Target, the quinol monooxygenase YgiN from Bacteroidota: MKAVKVTYTVAREFAEKNNQNIQAFLEEVKAIGDHGMRYHVFLAEDGKTFTHLSIYNNDASQKRFLALKTFLTFQQQRDENLESEPRIEALNLLHTSHAVFN

Starting binder, a nanobody: QVQLVESGGGLVQAGGSLRLSCTASGYISDFVRVAWYRQAPGKERELVAAITNDDKTLYADSVKGRFTISRDNTKNTVSLQMDSLKPEDTAVYYCNARELNPGDYTSPSFWGQGTQVTVSS

The site on the target combined an acidic helix end and loop, from Asp79 to Glu85, with a hydrophobic patch of Val4, Val6, Leu66 and Ile88 and a helix face bearing Leu72, Gln75 and Gln76. Numbering is sequential along each chain, with no antibody scheme applied. Nothing here was measured: the structures and the effects on binding were all computed.

## Round 1: R33N/L58I/N101T

The R33N/L58I/N101T variant was predicted to bind far less tightly than the starting design, and had no reliable pose. Arg33 in CDR1 had hydrogen-bonded to the backbone of target Asp79 and Leu82 and formed a salt bridge with Glu85. Binder Leu58 had rested on target Ala11 and Asn81, while binder Asn101 only grazed the helix. Losing the arginine was a plausible cause, though the edits were not separated.

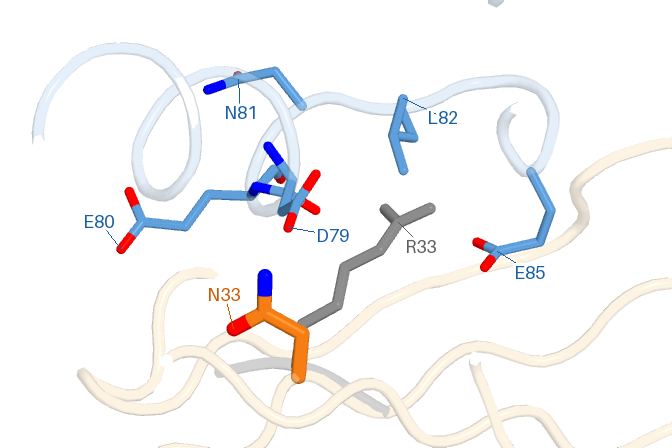
R33N laid onto the earlier pose near target Asp79, Leu82 and Glu85, with the old side chain gray, the new one orange and target residues blue. Throughout, dashed lines are the polar contacts of just the one model drawn; the description keeps to bonds found in a majority of the models.

## Round 2: R98V

Versus the starting design, R98V was probably a much weaker binder. Arg98 in CDR3 had formed salt bridges with target Asp79 and Glu85, despite lying near target Arg78. Valine has neither the reach nor the charge for this, which may be why no dependable pose emerged.

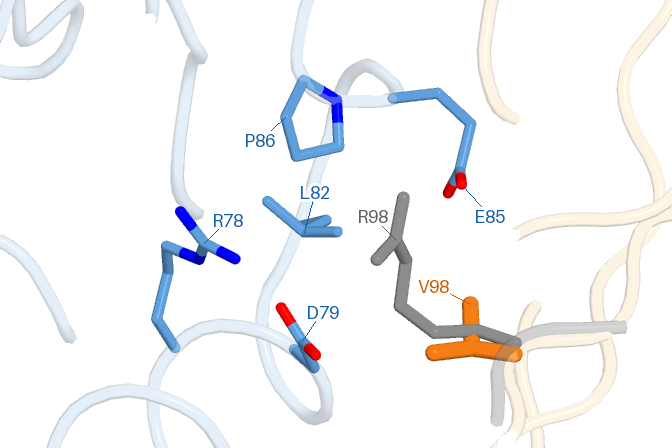
R98V laid onto the earlier pose near target Arg78, Asp79 and Glu85.

## Round 3: N96K

With N96K, predicted binding was far worse. Asn96 in CDR3 had lain against target Glu85. Lysine might seem a natural partner for that acid, but the complex could not be modelled with confidence. Perhaps the longer chain crowded a glutamate already flanked by binder Arg33 and Arg98.

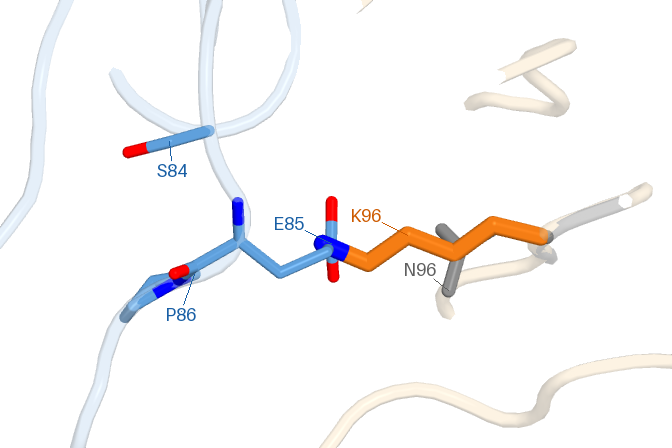
N96K laid onto the earlier pose near target Ser84, Glu85 and Pro86.

## Round 4: N96Y

Against the target, N96Y performed worse than the starting design in the predictions. Tyrosine added a hydrogen bond to target Glu85, but binder Arg33, Leu58 and Arg98 lost their packing on target Glu80, Ala11 and Asp79, respectively. The ring seemed to gain a local bond by displacing the surrounding interface.

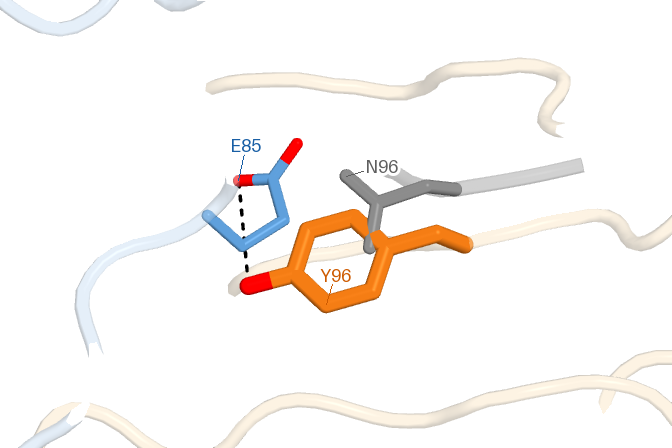
N96Y beside target Glu85.

## Round 5: R33E

The R33E variant was predicted to bind far less tightly than the starting design, with no credible pose. Glutamate cannot donate the hydrogen bonds that Arg33 had offered the target backbone, and its negative charge would probably be repelled by target Asp79, Glu80 and Glu85.

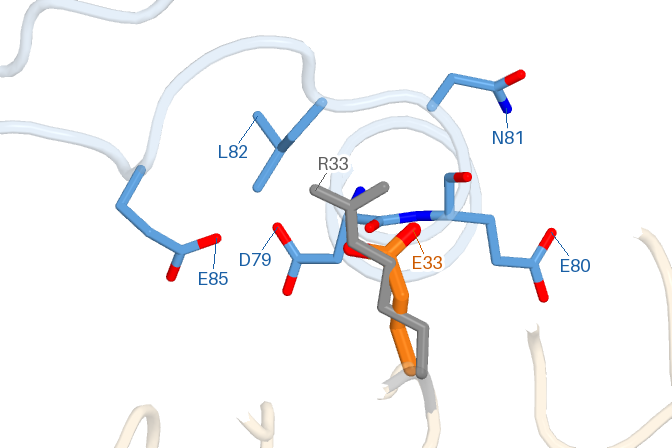
R33E laid onto the earlier pose near target Asp79, Glu80 and Glu85.

## Round 6: D54R

D54R was probably about as good a binder as the starting design, which stayed in place. Neither side chain at this CDR2 position made lasting contact with the target. Elsewhere, binder Tyr105 gained contacts with target Val6 and Tyr56, while binder Arg33 lost its bond to target Asp79.

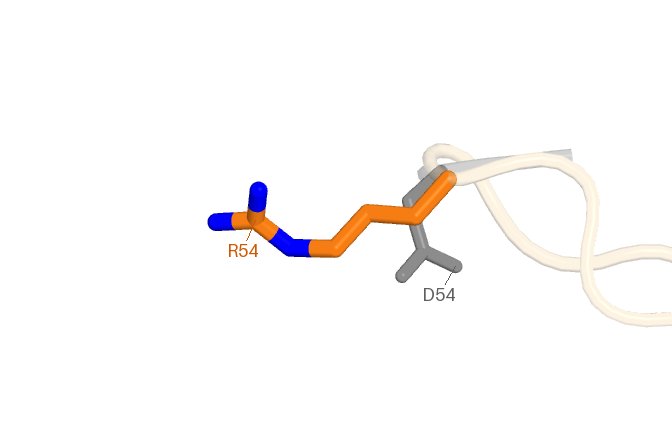
D54R, with no target residue close enough to be drawn.

## Round 7: P102G

With P102G, predicted binding improved, making this the best design so far. Pro102 in CDR3 had only brushed target Gln75, and glycine made no consistent contact. Nearby, the backbone of binder Asp104 gained a hydrogen bond to target Gln75, and binder Tyr105 reached target Val6 and Tyr56. The loop may have settled differently, but the same contacts had appeared in round 6 without benefit, so they did not fully explain the gain.

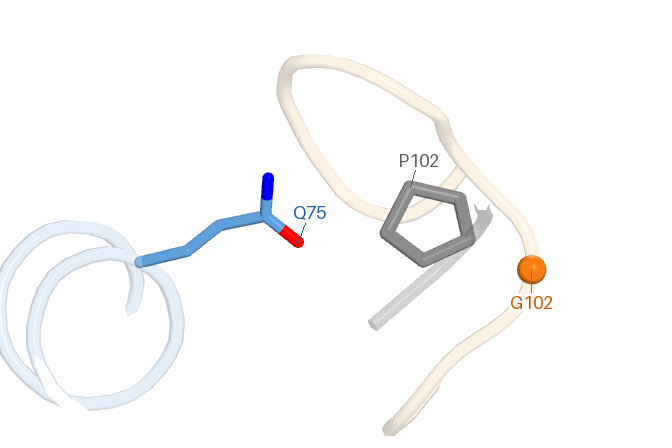
P102G beside target Gln75.

## Round 8: R33I/N96R/G103L

In the predictions, R33I/N96R/G103L performed far worse than the best design so far and found no reliable pose. Isoleucine could not replace the bonds from binder Arg33 to the target backbone, now at Glu80 and Leu82. The other edits added bulk where the binder had only skimmed target Glu85 and Gln75. Any of them could have contributed.

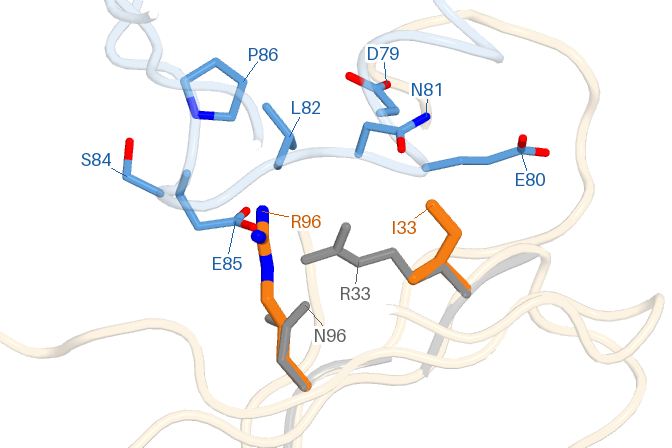
R33I and N96R laid onto the earlier pose near target Glu80, Leu82 and Glu85.

## Round 9: Y105L

The Y105L variant was predicted to bind less tightly than the best design so far. Tyr105 in CDR3 had covered target Val4, Val6, Leu66 and Ile88 and hydrogen-bonded to Tyr56 and Gln62. Leucine kept the packing on Val4 and Ile88 but lost those side-chain bonds. The patch apparently favored a ring with a polar tip over a shorter, purely hydrophobic group.

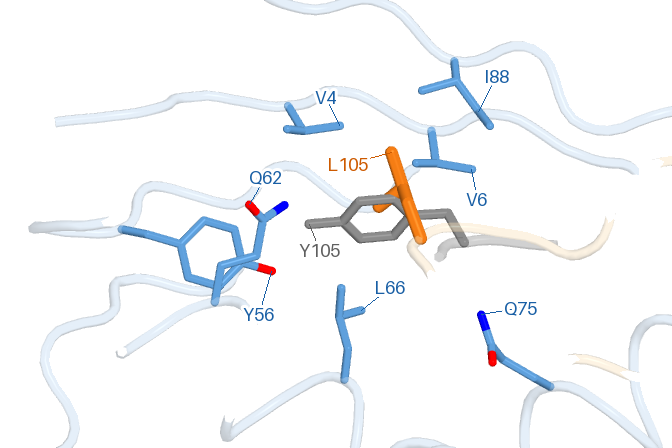
Y105L among target Val4, Val6, Tyr56, Gln62, Leu66 and Ile88.

## Round 10: R98Y/Y105V/T106W

Versus the best design so far, R98Y/Y105V/T106W was probably a much weaker binder, and its pose was uncertain. The edits removed the arginine paired with target Glu85, the ring on the hydrophobic patch, and the threonine hydroxyl bonded to target Asp79. Their separate costs could not be told apart.

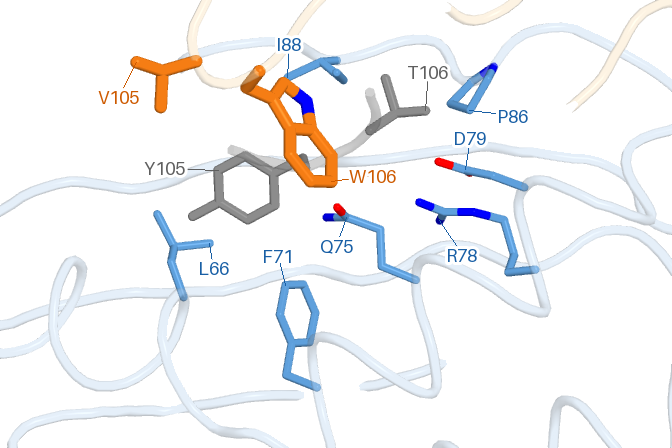
Y105V and T106W laid onto the earlier pose near target Leu66, Asp79, Pro86 and Ile88.

## Round 11: R98G

With R98G, predicted binding fell sharply and no convincing pose remained. Glycine left nothing to pack on target Asp79 or pair with Glu85. Since it adds no bulk, the result suggested that the trouble with valine had also been the loss of arginine.

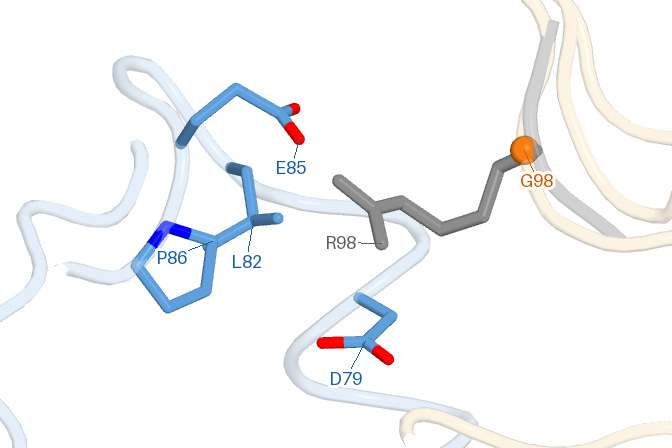
R98G laid onto the earlier pose near target Asp79 and Glu85.

## Round 12: N96F/G103Q/Y105W

Against the target, N96F/G103Q/Y105W was computed to perform far worse than the best design so far. Binder Phe96 lay on target Glu85, and binder Gln103 made only glancing contact. Tryptophan still covered target Val6, Leu66 and Ile88 but lost tyrosine's hydrogen bonds. As with N96Y, binder Arg33 slipped off target Glu80, hinting that a ring at position 96 was part of the problem.

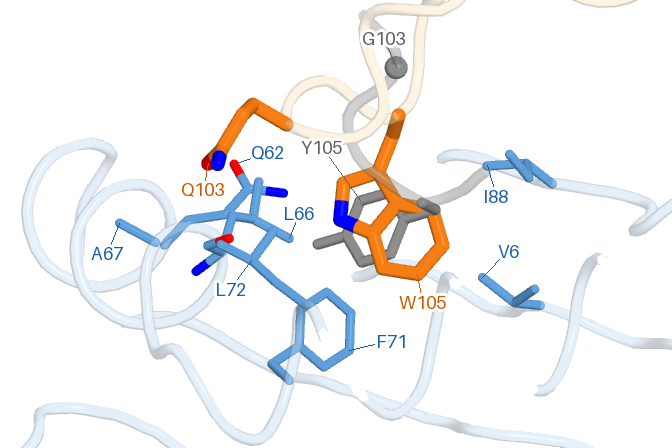
Y105W and G103Q near target Val6, Gln62, Leu66, Leu72 and Ile88.

## Round 13: R33S/Y105H/S109I

The R33S/Y105H/S109I variant was predicted to bind far less tightly than the best design so far, and could not be placed with confidence. It shortened the binder side chains that reached the target's loop backbone and hydrophobic patch, and removed the serine hydroxyl bonded to target Glu85. No single edit could be blamed.

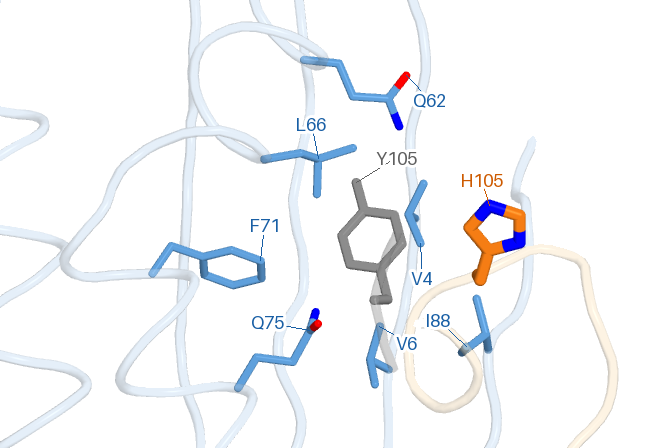
Y105H laid onto the earlier pose near target Val4, Val6, Leu66 and Ile88.

## Round 14: L58R/G102P/D104S

Versus the best design so far, L58R/G102P/D104S was probably a much weaker binder. Arg58 in CDR2 kept leucine's packing and added a salt bridge to target Glu13 and a hydrogen bond to Asn81. Binder Ser104 retained the backbone bond to target Gln75 but lost aspartate's contact with Leu66, and binder Tyr105 left target Ile88. The edits also undid P102G, but the contacts did not readily explain so large a drop.

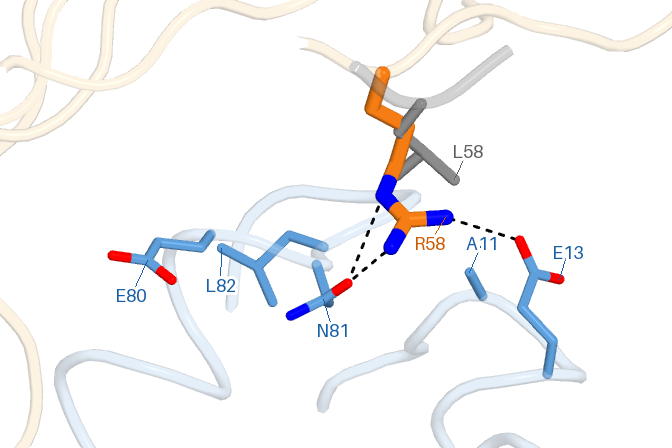
L58R near target Ala11, Glu13 and Asn81.

## Round 15: V32L

With V32L, predicted binding improved, and the edit joined P102G in the best design so far. Valine in CDR1 had touched only target Glu80, whereas leucine also reached Gln76 and Asp79. Even polar residues offer hydrocarbon stems to pack against, and this wider coverage apparently outweighed the loss of binder Asp104's backbone bond to target Gln75.

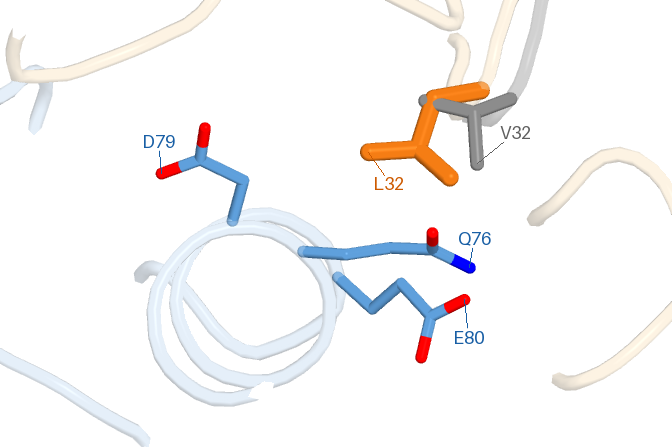
V32L against target Gln76, Asp79 and Glu80.

## Round 16: R33N

R33N alone performed far worse in the predictions than the best design so far, leaving no trustworthy pose. Asparagine can donate hydrogen bonds, but it is uncharged and was probably too short to reach the backbone of target Glu80 and Leu82. This supported the suspicion from round 1.

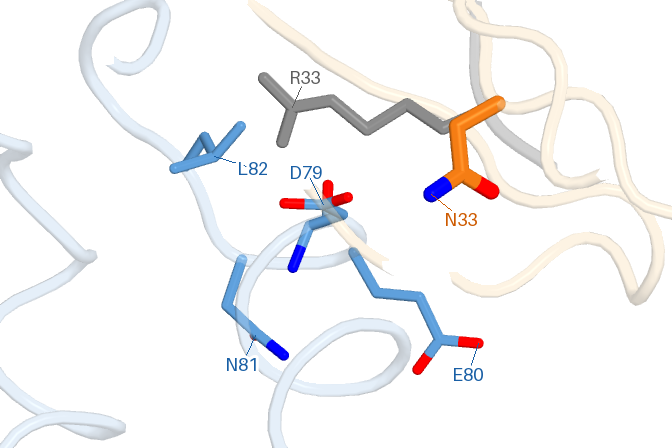
R33N laid onto the earlier pose near target Asp79, Glu80, Asn81 and Leu82.

## Round 17: N101R/G102P/D104G

The N101R/G102P/D104G variant was predicted to bind more tightly than the best design so far and replaced it. Binder Arg101 made no lasting contact, while the restored Pro102 now packed on target Leu72. Gly104 gave up aspartate's contact with target Leu66, but the binder backbone at Gly103, Gly104 and Ser107 now hydrogen-bonded to target Gln75. Proline's value thus seemed to depend on the surrounding loop, although the gain belonged to the edits together.

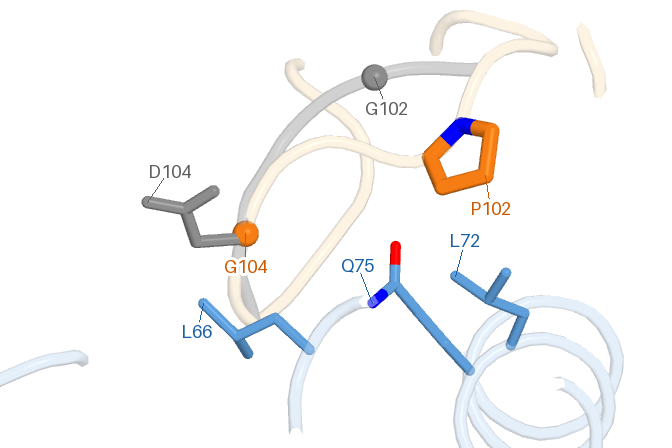
D104G and G102P near target Leu66, Leu72 and Gln75.

## Round 18: G104S

Versus the best design so far, G104S was probably the weaker binder. Serine kept its own backbone bond to target Gln75, but those from binder Gly103 and Ser107 disappeared. Glycine can adopt backbone angles that other residues resist, which may have let this loop wrap around the glutamine.

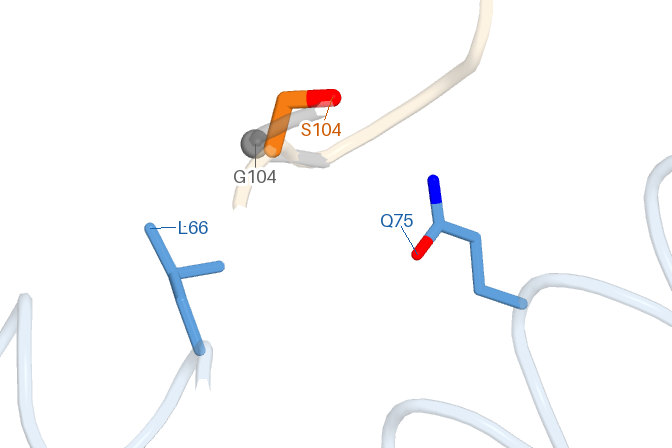
G104S near target Leu66 and Gln75.

## Round 19: R98N

With R98N, predicted binding was far worse and the pose was again unresolved. Although polar, asparagine could not reproduce arginine's salt bridge to target Glu85. Together with valine and glycine, it pointed to a need for length and positive charge here.

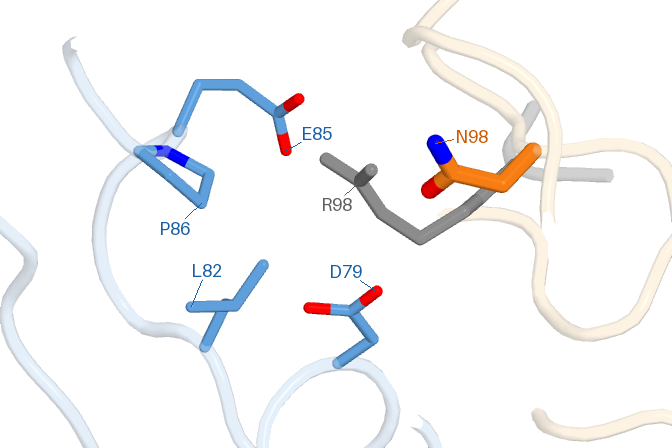
R98N laid onto the earlier pose near target Asp79, Leu82 and Glu85.

## The final design and the target's preferences

The best design overall came from round 17: QVQLVESGGGLVQAGGSLRLSCTASGYISDFLRVAWYRQAPGKERELVAAITNDDKTLYADSVKGRFTISRDNTKNTVSLQMDSLKPEDTAVYYCNARELRPGGYTSPSFWGQGTQVTVSS

It differed from the start by V32L/N101R/D104G, with position 102 back to proline. It was predicted to bind far better than the starting design, and its interface was modelled with confidence.

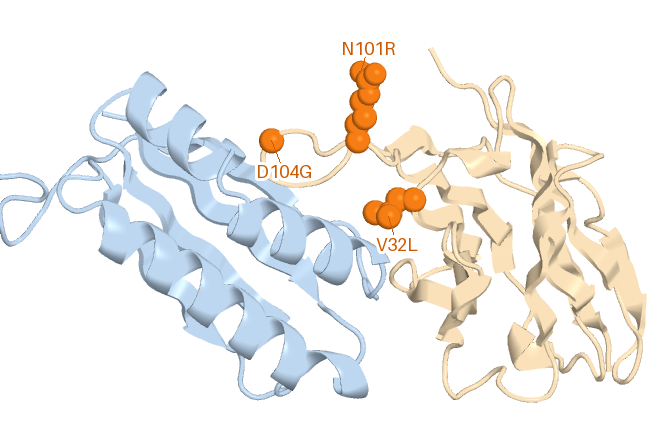
The final complex, with the target pale blue, the binder pale orange and the side chains that differ from the start as orange spheres.

At the target's acidic loop, the predictions favored arginine at binder positions 33 and 98, the first bonding to the backbone of target Glu80 and Leu82 and the second pairing with Glu85. Every variant lacking either fared far worse. On the hydrophobic patch they favored binder Tyr105, whose ring supplied packing and whose hydroxyl could reach target Tyr56 and Gln62.

Along the helix, they favored binder Leu32 against target Gln76, Asp79 and Glu80, and Gly104 in a loop that offered its backbone to target Gln75 and Pro102 to target Leu72. Binder Thr106 and Ser109 supplied hydrogen bonds to target Asp79 and Glu85, though neither was edited alone.

The predictions disfavored replacing either key arginine, enlarging binder Asn96, or giving Gly104 even serine's small side chain. Extra positive charge was no general remedy: it made little difference at binder position 54 and was costly at 96.